Client: My target is the molybdopterin synthase sulfur carrier subunit from Chloroflexota. The site mixes hydrophobic strand residues with charged side chains and a glycine-ended tail that offers mostly backbone. How does an antibody Fv satisfy all three?

The target: MPLTVVVEFHGVPTVPITSKTIIFTSEQGNRITVRDVIEELLIIEPRLGGTIIDSDNNLLLSSYLGNINGEKFIEGNLDEMKDGDSLIVIPRMAGG

The starting Fv: VH: EVQLVESGGGLVQPGGSLRLSCAASGFTLGGYYIHWVRQAPGKGLEWVASIIGNYDMTYYADSVKGRFTISADTSKNTAYLQMNSLRAEDTAVYYCARGRYQKGMDYWGQGTLVTVSS VL: DIQMTQSPSSLSASVGDRVTITCRASQSIDDDLAWYQQKPGKAPKLLIYSADKLESGVPSRFSGSRSGTDFTLTISSLQPEDFATYYCQQLHSSLLTFGQGTKVEIK

Modelled complex:
């Protein structure tokens, strides 16, 4: 069963896209983490390296925050993502 | 069950200091905003400060910037508001509240009264 | 700072009336607006988030809507327990602001 997550970019003026859908196959495992999402996002959109993503460490750059579903700020890249989840990428100066 | 409990309010003279605590239970504090909101007697709500514990990121209203410091101790699941150089206009009930990204403050404490008076 | 102008400052209504309270933002805030109810001596309670989404456990007679920078809280049929002060709040900016409040009194 494929697992689908969406990465949303809120208030990120250097990136022309507002969201990106990522689909993981069952062969990629049944437990998907924020790290896995960032790795796949960098493959799909390499231009995010150096702008939003630290491509050396597969982490968001320190000027950005991650939030799952608008509910919880991530503790780190090992937080689990479930089918239908959104990872919201927010600049540090964002509201809310 | 999610709960927030404020403590540390009291009577203090102008120019004095006071530290408020907001003990959280039923959730891990670091994954959410913790806000301080105050309400002067008979007046409306005024946002004071916010923290995101997982990022140690803080925000302040202009009226308190430089005088108040919000902090969090995630090992104690507790947020704090250190209030220095207190003025009569800081007199209010101080609430702590949990916030989600752009979705409002879903849980509030009972409030703790701070009175700044000669 | 984003200013939130709430109107009216107070109103009186009868049980069963349809009540509307408005809040205007000084600039675009998308749907990043919440409504709170506060009863005397109590902490505020979240009613509506994201302009029109009902918080869990809130009666369905409460609803929210947006038109541009104008936001509306509606109580479709006022009940005795709805006597309270209502506040809007923007969460678009990290510098949060509340409206000044609307006191709803039952005739």
């Amino acid at each position: 069963m494929p697992l689908t997550v969406v990465v949303e970019f809120h208030g990120v003026p250097t990136v022309p896209i507002t969201s990106k859908t990522i689909i993981f196959t069952s062969e990629q495992g049944n437990r998907i983490t924020v790290r896995d999402v960032i790795e796949e996002l960098l493959i799909i959109e390499p231009r995010l390296g150096g702008t939003i993503i630290d491509s050396d460490n597969n982490l968001l750059l320190s000027s950005y925050l991650g939030n799952i579903n608008g509910e919880k700020f991530i503790e780190g890249n090992l937080d689990e993502m479930k089918d239908g989840d959104s990872l919201i990428v927010i600049p540090r100066m964002a509201g809310g | 069950e999610v709960q927030l409990v404020e403590s540390g309010g009291g009577l203090v003279q102008p120019g004095g200091s006071l530290r408020l605590s907001c003990a959280a239970s039923g959730f891990t504090l670091g994954g959410y905003y913790i806000h301080w909101v105050r309400q002067a007697p008979g007046k409306g709500l005024e946002w004071v400060a916010s923290i995101i514990g997982n990022y140690d990121m803080t925000y302040y209203a202009d009226s308190v910037k430089g005088r108040f410091t919000i902090s969090a101790d995630t090992s104690k699941n507790t947020a704090y508001l250190q209030m220095n150089s207190l003025r009569a206009e800081d007199t209010a009930v101080y609430y702590c509240a949990r916030g989600r990204y752009q979705k409002g403050m879903d849980y509030w404490g009972q409030g703790t009264l701070v009175t700044v008076s000669s | 700072d984003i200013q939130m102008t709430q109107s009216p400052s107070s109103l009186s209504a009868s049980v069963g009336d349809r009540v509307t309270i408005t809040c205007r933002a000084s600039q675009s805030i998308d749907d990043d607006l919440a409504w709170y109810q506060q009863k005397p001596g109590k902490a505020p309670k979240l009613l509506i988030y994201s302009a029109d989404k009902l918080e869990s456990g809130v009666p369905s007679r409460f609803s929210g809507s947006r038109s541009g920078t104008d936001f509306t809280l509606t109580i479709s049929s006022l009940q005795p327990e709805d006597f309270a002060t209502y506040y809007c709040q923007q969460l678009h900016s990290s510098l949060l602001t509340f409206g000044q409040g609307t006191k709803v009194e039952i005739k």

Consultant: It has to cover nonpolar surface while finding partners for the polar groups it buries. Every structure and binding effect here is computed, not measured. Numbering runs sequentially along each chain, without an antibody scheme.

Client: With that Fv as the working design, what does heavy-chain Tyr33Arg do?

Consultant: Predicted affinity is about the same. In CDR-H1, arginine still lies against target Phe73 and Gly96, while the hydrogen bond moves from the target's Gly95 backbone to Ala94. Gains and losses in CDR-H3 may cancel out. The working design keeps tyrosine.

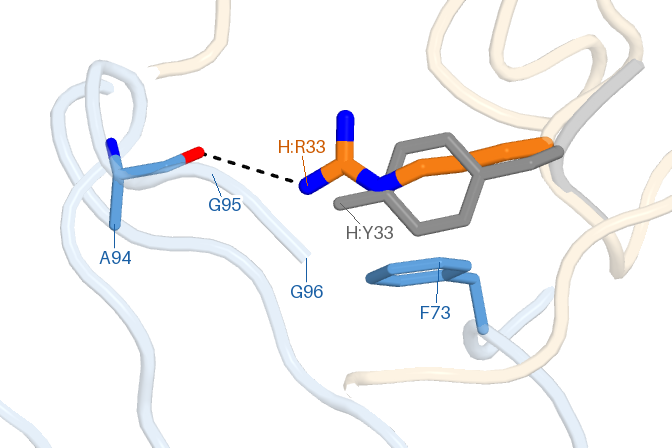
Heavy-chain Tyr33Arg, with the old side chain gray, the new one orange, and target Phe73, Ala94, Gly95 and Gly96 blue. Throughout, dashed lines are the polar contacts of just the one model drawn; the text goes by what most predictions agree on, which may be fewer bonds.

Client: And heavy-chain Tyr101Thr?

Consultant: Predicted binding is far weaker. This CDR-H3 tyrosine rests against target His10, Gly70, Ile88 and Ile90, hydrogen-bonds to His10, and pairs backbones with Gly70. The variant cannot be placed reliably; threonine is probably too short to span that patch.

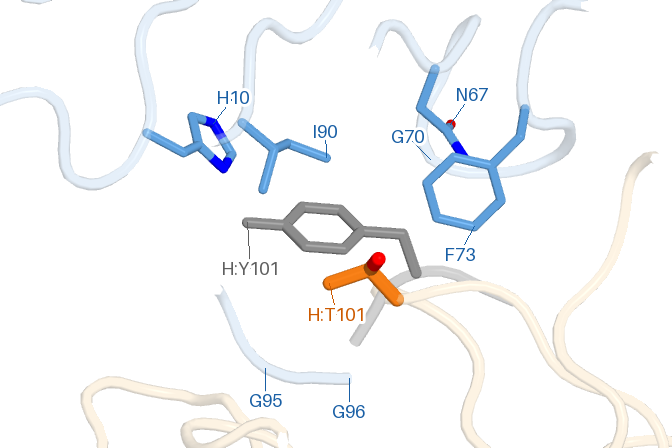
Heavy-chain Tyr101Thr overlaid on the earlier pose, near target His10, Gly70 and Ile90.

Client: What about heavy-chain Tyr32Ile + Ile52Trp?

Consultant: Predicted affinity decreases sharply, and no dependable complex emerges. Heavy-chain Tyr32 only grazes the target, while Ile52 in CDR-H2 sits against target Phe73. Tryptophan may crowd that ring, but either substitution could be responsible.

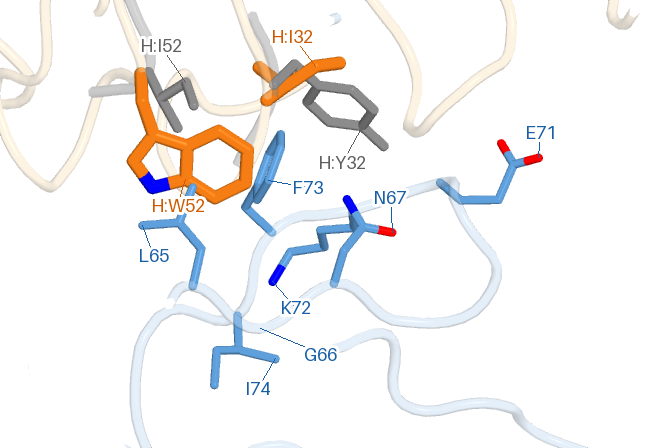
Heavy-chain Tyr32Ile + Ile52Trp overlaid near target Glu71, Lys72 and Phe73.

Client: Heavy-chain Thr28Arg + Tyr32Thr + Tyr33Trp?

Consultant: This design has much lower predicted affinity and an uncertain placement. Of these CDR-H1 residues, only Tyr33 has substantial contacts, with target Phe73 and the tail. A larger ring might fit poorly there, though the effects cannot be separated.

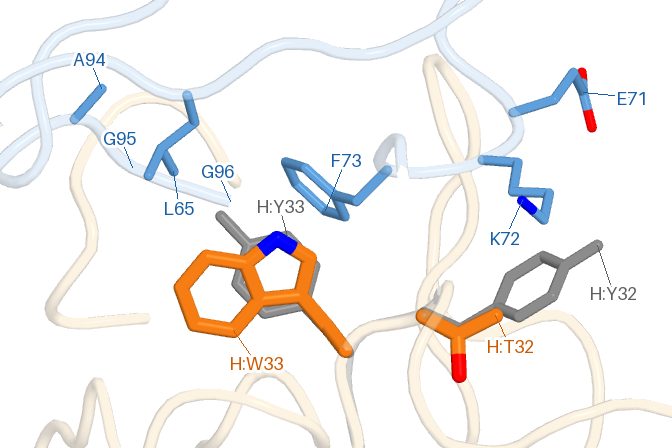
Heavy-chain Tyr32Thr + Tyr33Trp overlaid near target Lys72, Phe73 and Gly96.

Client: How does heavy-chain Tyr101His fare?

Consultant: Predicted binding is much weaker, with no trustworthy geometry. Histidine is aromatic but smaller and more polar, so it probably cannot both cover the target's isoleucines and bond to its His10.

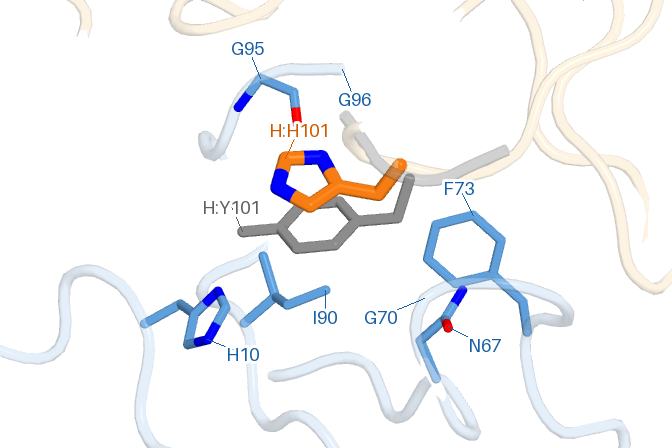
Heavy-chain Tyr101His overlaid near target His10, Gly70 and Ile90.

Client: And heavy-chain Thr28Asn + Tyr33Phe + Ile52Phe?

Consultant: Predicted affinity decreases greatly. Position 33 loses the hydroxyl available to the target's Gly95 backbone, and position 52 gains bulk beside target Phe73. Either might hurt, whereas Thr28 has no lasting contact to lose. The modelled complex is too uncertain to decide.

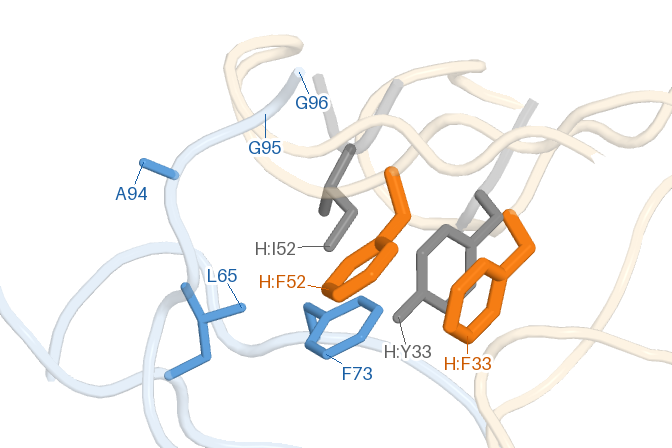
Heavy-chain Tyr33Phe + Ile52Phe near target Leu65, Phe73 and Gly95.

Client: What happens with light-chain Leu96Lys?

Consultant: Predicted affinity increases, and this becomes the working design. Both side chains at this CDR-L3 position merely brush target Gly96. The heavy-chain Tyr55 backbone gains a hydrogen bond to target Arg92, while heavy-chain Tyr33 and light-chain Leu91 each lose a tail contact. Lysine might be attracted to the target's terminal carboxylate, but the contacts do not clearly explain the gain.

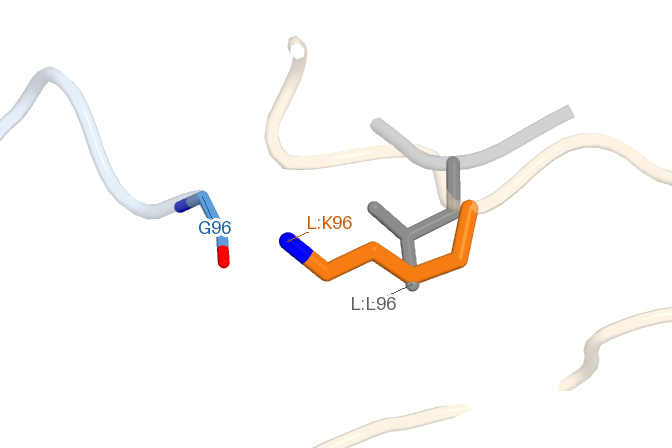
Light-chain Leu96Lys beside target Gly96.

Client: From there, heavy-chain Tyr101His + light-chain Lys96Gln?

Consultant: Predicted binding is far weaker, and the Fv finds no reliable position. Both the tyrosine's broad contact and the new lysine's charge are removed. Histidine alone is already very costly, so glutamine's share is unknown.

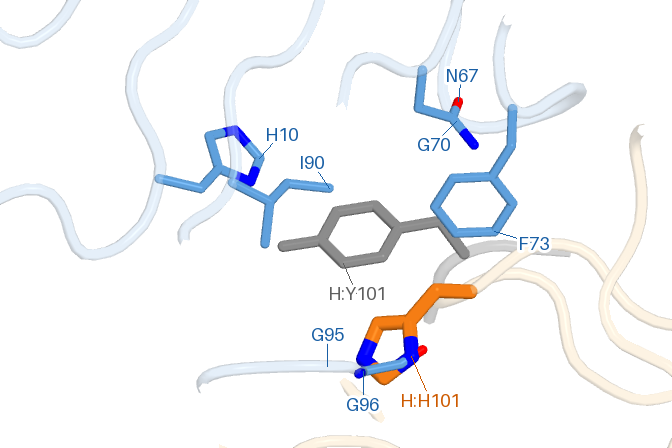
Heavy-chain Tyr101His overlaid near target His10, Phe73 and Ile90.

Client: Heavy-chain Tyr55Arg?

Consultant: Predicted affinity is much lower. This CDR-H2 tyrosine contacts target Leu65, Phe73 and Arg92 and hydrogen-bonds to the Gly66 backbone. Arginine keeps Leu65 and bonds to the target's Ile74 backbone instead, while heavy-chain Asn54 loses its hydrogen bonds to target Phe73 and Ile74. The ring seems to help position its neighbour too.

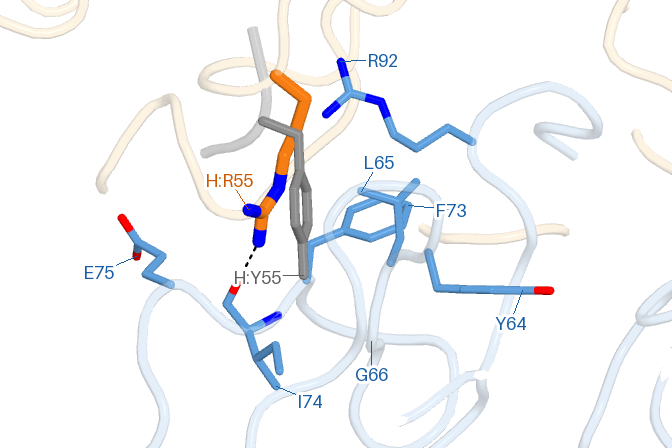
Heavy-chain Tyr55Arg near target Leu65, Gly66, Phe73 and Ile74.

Client: What about heavy-chain Gly31Asp + Met57Asp?

Consultant: Predicted binding is essentially unchanged. Asp31 in CDR-H1 keeps the backbone pairing with target Phe73 and adds contact with Lys72. Asp57 in CDR-H2 trades packing against target Arg92 for a salt bridge. The cost of stripping water from carboxylates may offset those gains. Neither substitution is kept.

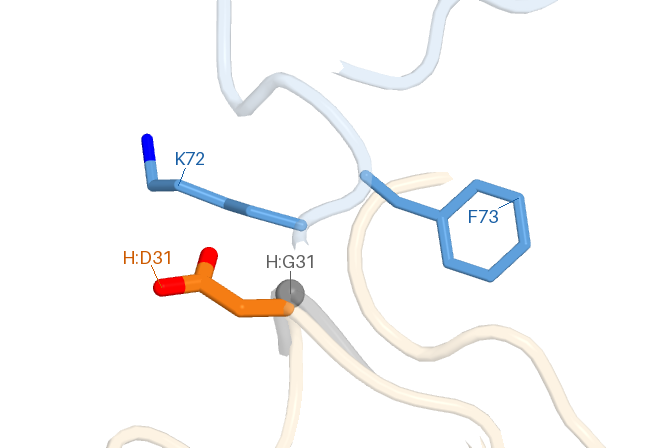
Heavy-chain Gly31Asp beside target Lys72 and Phe73.

Client: And heavy-chain Lys103Tyr?

Consultant: Predicted affinity decreases. This CDR-H3 lysine forms a salt bridge with target Glu71 and a hydrogen bond to the Asn69 backbone. Tyrosine only leans on target Gly70, which suggests that charge serves better here than ring surface.

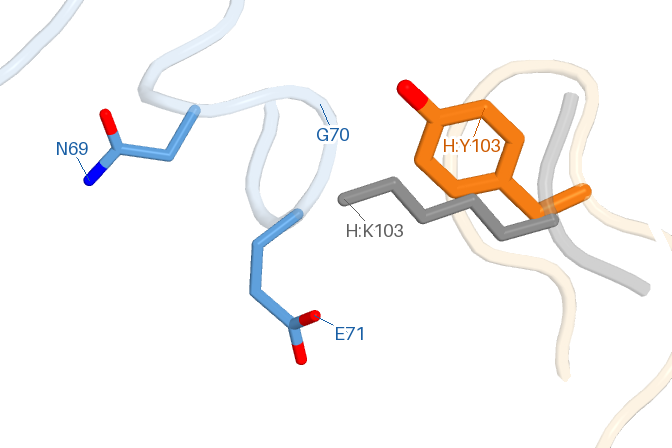
Heavy-chain Lys103Tyr near target Asn69, Gly70 and Glu71.

Client: Heavy-chain Tyr101Arg?

Consultant: Much weaker predicted binding follows, without a credible arrangement. Arginine has length, but its flexible, charged side chain probably suits the largely nonpolar patch around target Ile88 and Ile90 poorly.

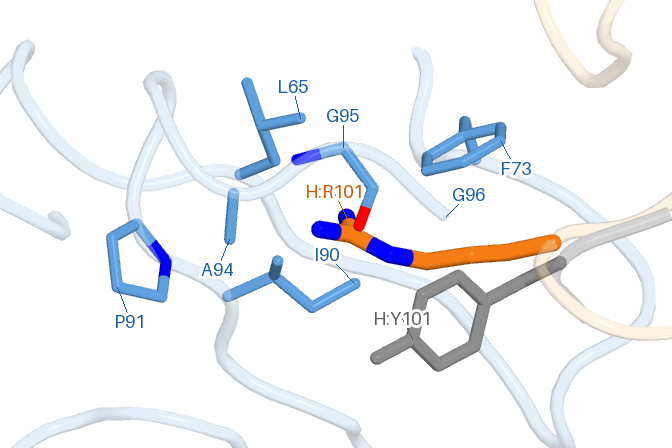
Heavy-chain Tyr101Arg overlaid near target Phe73, Ile90 and Gly96.

Client: How about heavy-chain Gly31Asp + Tyr59Ser + light-chain Asp31Phe?

Consultant: Predicted affinity is far lower, and the placement is unresolved. Heavy-chain Tyr59 in CDR-H2 gives up a ring that touches target Gly95, while light-chain Asp31 in CDR-L1 has no stable contact. Heavy-chain Gly31Asp is tolerated in an earlier pairing, so the contacts leave the cause open.

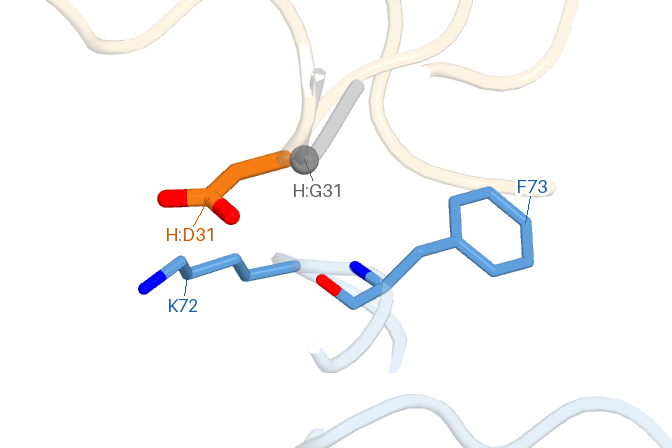
Heavy-chain Gly31Asp overlaid beside target Lys72 and Phe73.

Client: What does heavy-chain Ile52Tyr do?

Consultant: Predicted affinity decreases steeply, leaving no convincing complex. Isoleucine fits against target Phe73, and a ring probably overfills that space. This agrees with the designs carrying tryptophan or phenylalanine here.

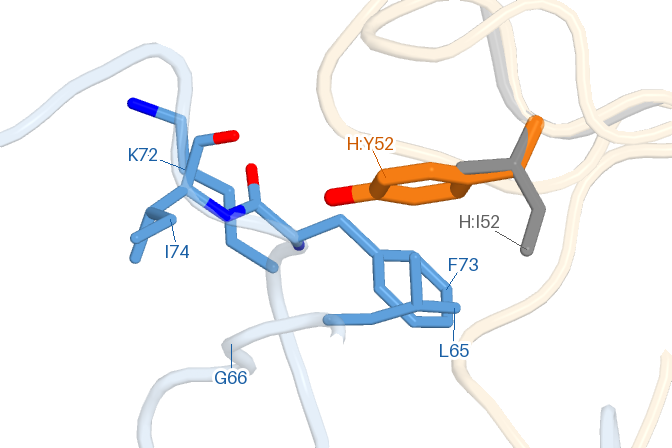
Heavy-chain Ile52Tyr overlaid near target Leu65, Phe73 and Ile74.

Client: And heavy-chain Tyr32Leu?

Consultant: Predicted binding is weaker. Tyrosine skims target Glu71 and Phe73, leucine only Glu71, and the heavy-chain Tyr55 backbone loses its bond to target Arg92. Such light direct contacts explain little; the ring may support the loop's shape.

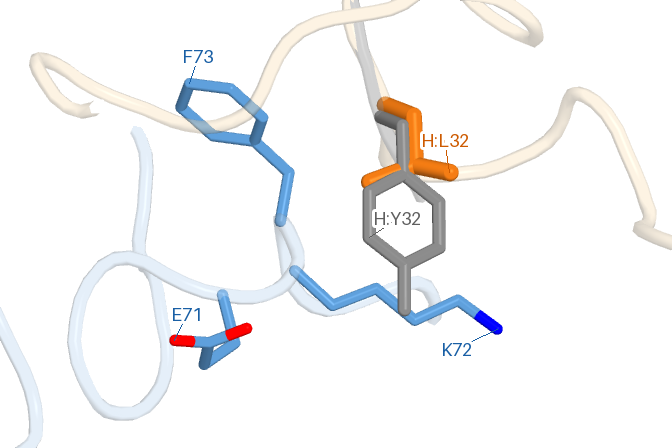
Heavy-chain Tyr32Leu near target Glu71, Lys72 and Phe73.

Client: Heavy-chain Tyr55Arg + Arg100Lys?

Consultant: The pair gives much lower predicted affinity and no settled geometry. Arg100 in CDR-H3 forms a salt bridge with target Glu71, and lysine preserves the charge. Tyr55Arg alone could account for the loss, so lysine's effect is unknown.

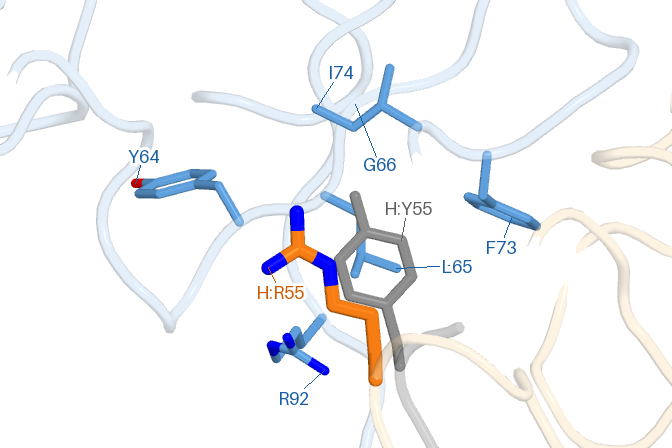
Heavy-chain Tyr55Arg near target Leu65, Phe73 and Arg92.

Client: What about heavy-chain Met57Asp + Tyr59Ser?

Consultant: Predicted binding is stronger, and both substitutions enter the working design. Where methionine simply touches target Arg92, aspartate adds a salt bridge and hydrogen bonds to the Met93 and Ala94 backbones. Target Met93 now nestles against heavy-chain Tyr33, Ile52, Asp57 and Ser59 and light-chain Ser94. The smaller serine may make room for it, although neither substitution is isolated.

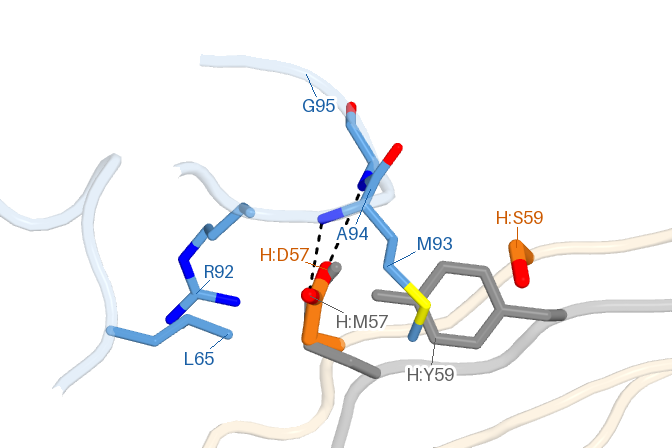
Heavy-chain Met57Asp + Tyr59Ser near target Arg92, Met93 and Ala94.

Client: And heavy-chain Gly31Ser + Asp57Ala + Ser59Tyr?

Consultant: Predicted affinity is higher, making this the working design. Heavy-chain Ser31 keeps the backbone pairing with target Phe73, and both it and Tyr32 now contact target Lys72. Heavy-chain Ala57 touches target Arg92, whose backbone hydrogen-bonds to the restored Tyr59. These contacts apparently outweigh losing the salt bridge and the Met93 packing, but no single substitution can take the credit.

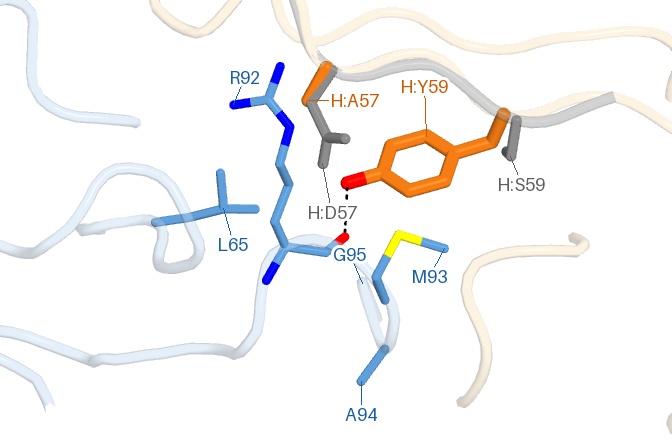
Heavy-chain Asp57Ala + Ser59Tyr near target Arg92, Met93 and Gly95.

Client: Which design is best overall?

Consultant: That one, with far higher predicted affinity than the start and a confidently modelled interface. It carries heavy-chain Gly31Ser + Met57Ala + light-chain Leu96Lys.

Its sequence: VH: EVQLVESGGGLVQPGGSLRLSCAASGFTLGSYYIHWVRQAPGKGLEWVASIIGNYDATYYADSVKGRFTISADTSKNTAYLQMNSLRAEDTAVYYCARGRYQKGMDYWGQGTLVTVSS VL: DIQMTQSPSSLSASVGDRVTITCRASQSIDDDLAWYQQKPGKAPKLLIYSADKLESGVPSRFSGSRSGTDFTLTISSLQPEDFATYYCQQLHSSLKTFGQGTKVEIK

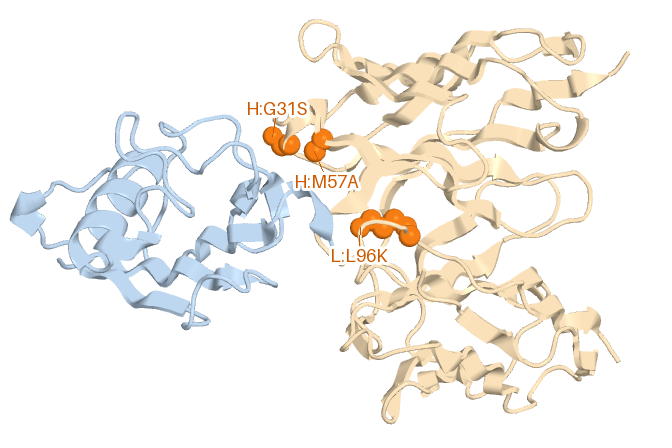
The final complex, with the target pale blue, the binder pale orange, and side chains differing from the start as orange spheres.

Client: So what does this target want from a binder?

Consultant: The predictions favor two heavy-chain tyrosines that combine packing with hydrogen bonding: Tyr101 at target His10, Ile88 and Ile90, and Tyr55 at target Leu65, Gly66 and Phe73. Around Phe73, they favor aliphatic Ile52 and aromatic Tyr32 on the heavy chain, with Asn54 bonding to the target's backbone. Heavy-chain position 33 accepts tyrosine or arginine.

At the edges, they favor positive heavy-chain Arg100 and Lys103 facing target Glu71, and light-chain Lys96 near the tail. Small heavy-chain Ser31 and Ala57 do well together with Tyr59, so a salt bridge to target Arg92 appears optional.

On the heavy chain, they disfavor threonine, histidine or arginine at 101, arginine at 55, a ring at 52, leucine at 32, and trading the charge at 103 for tyrosine.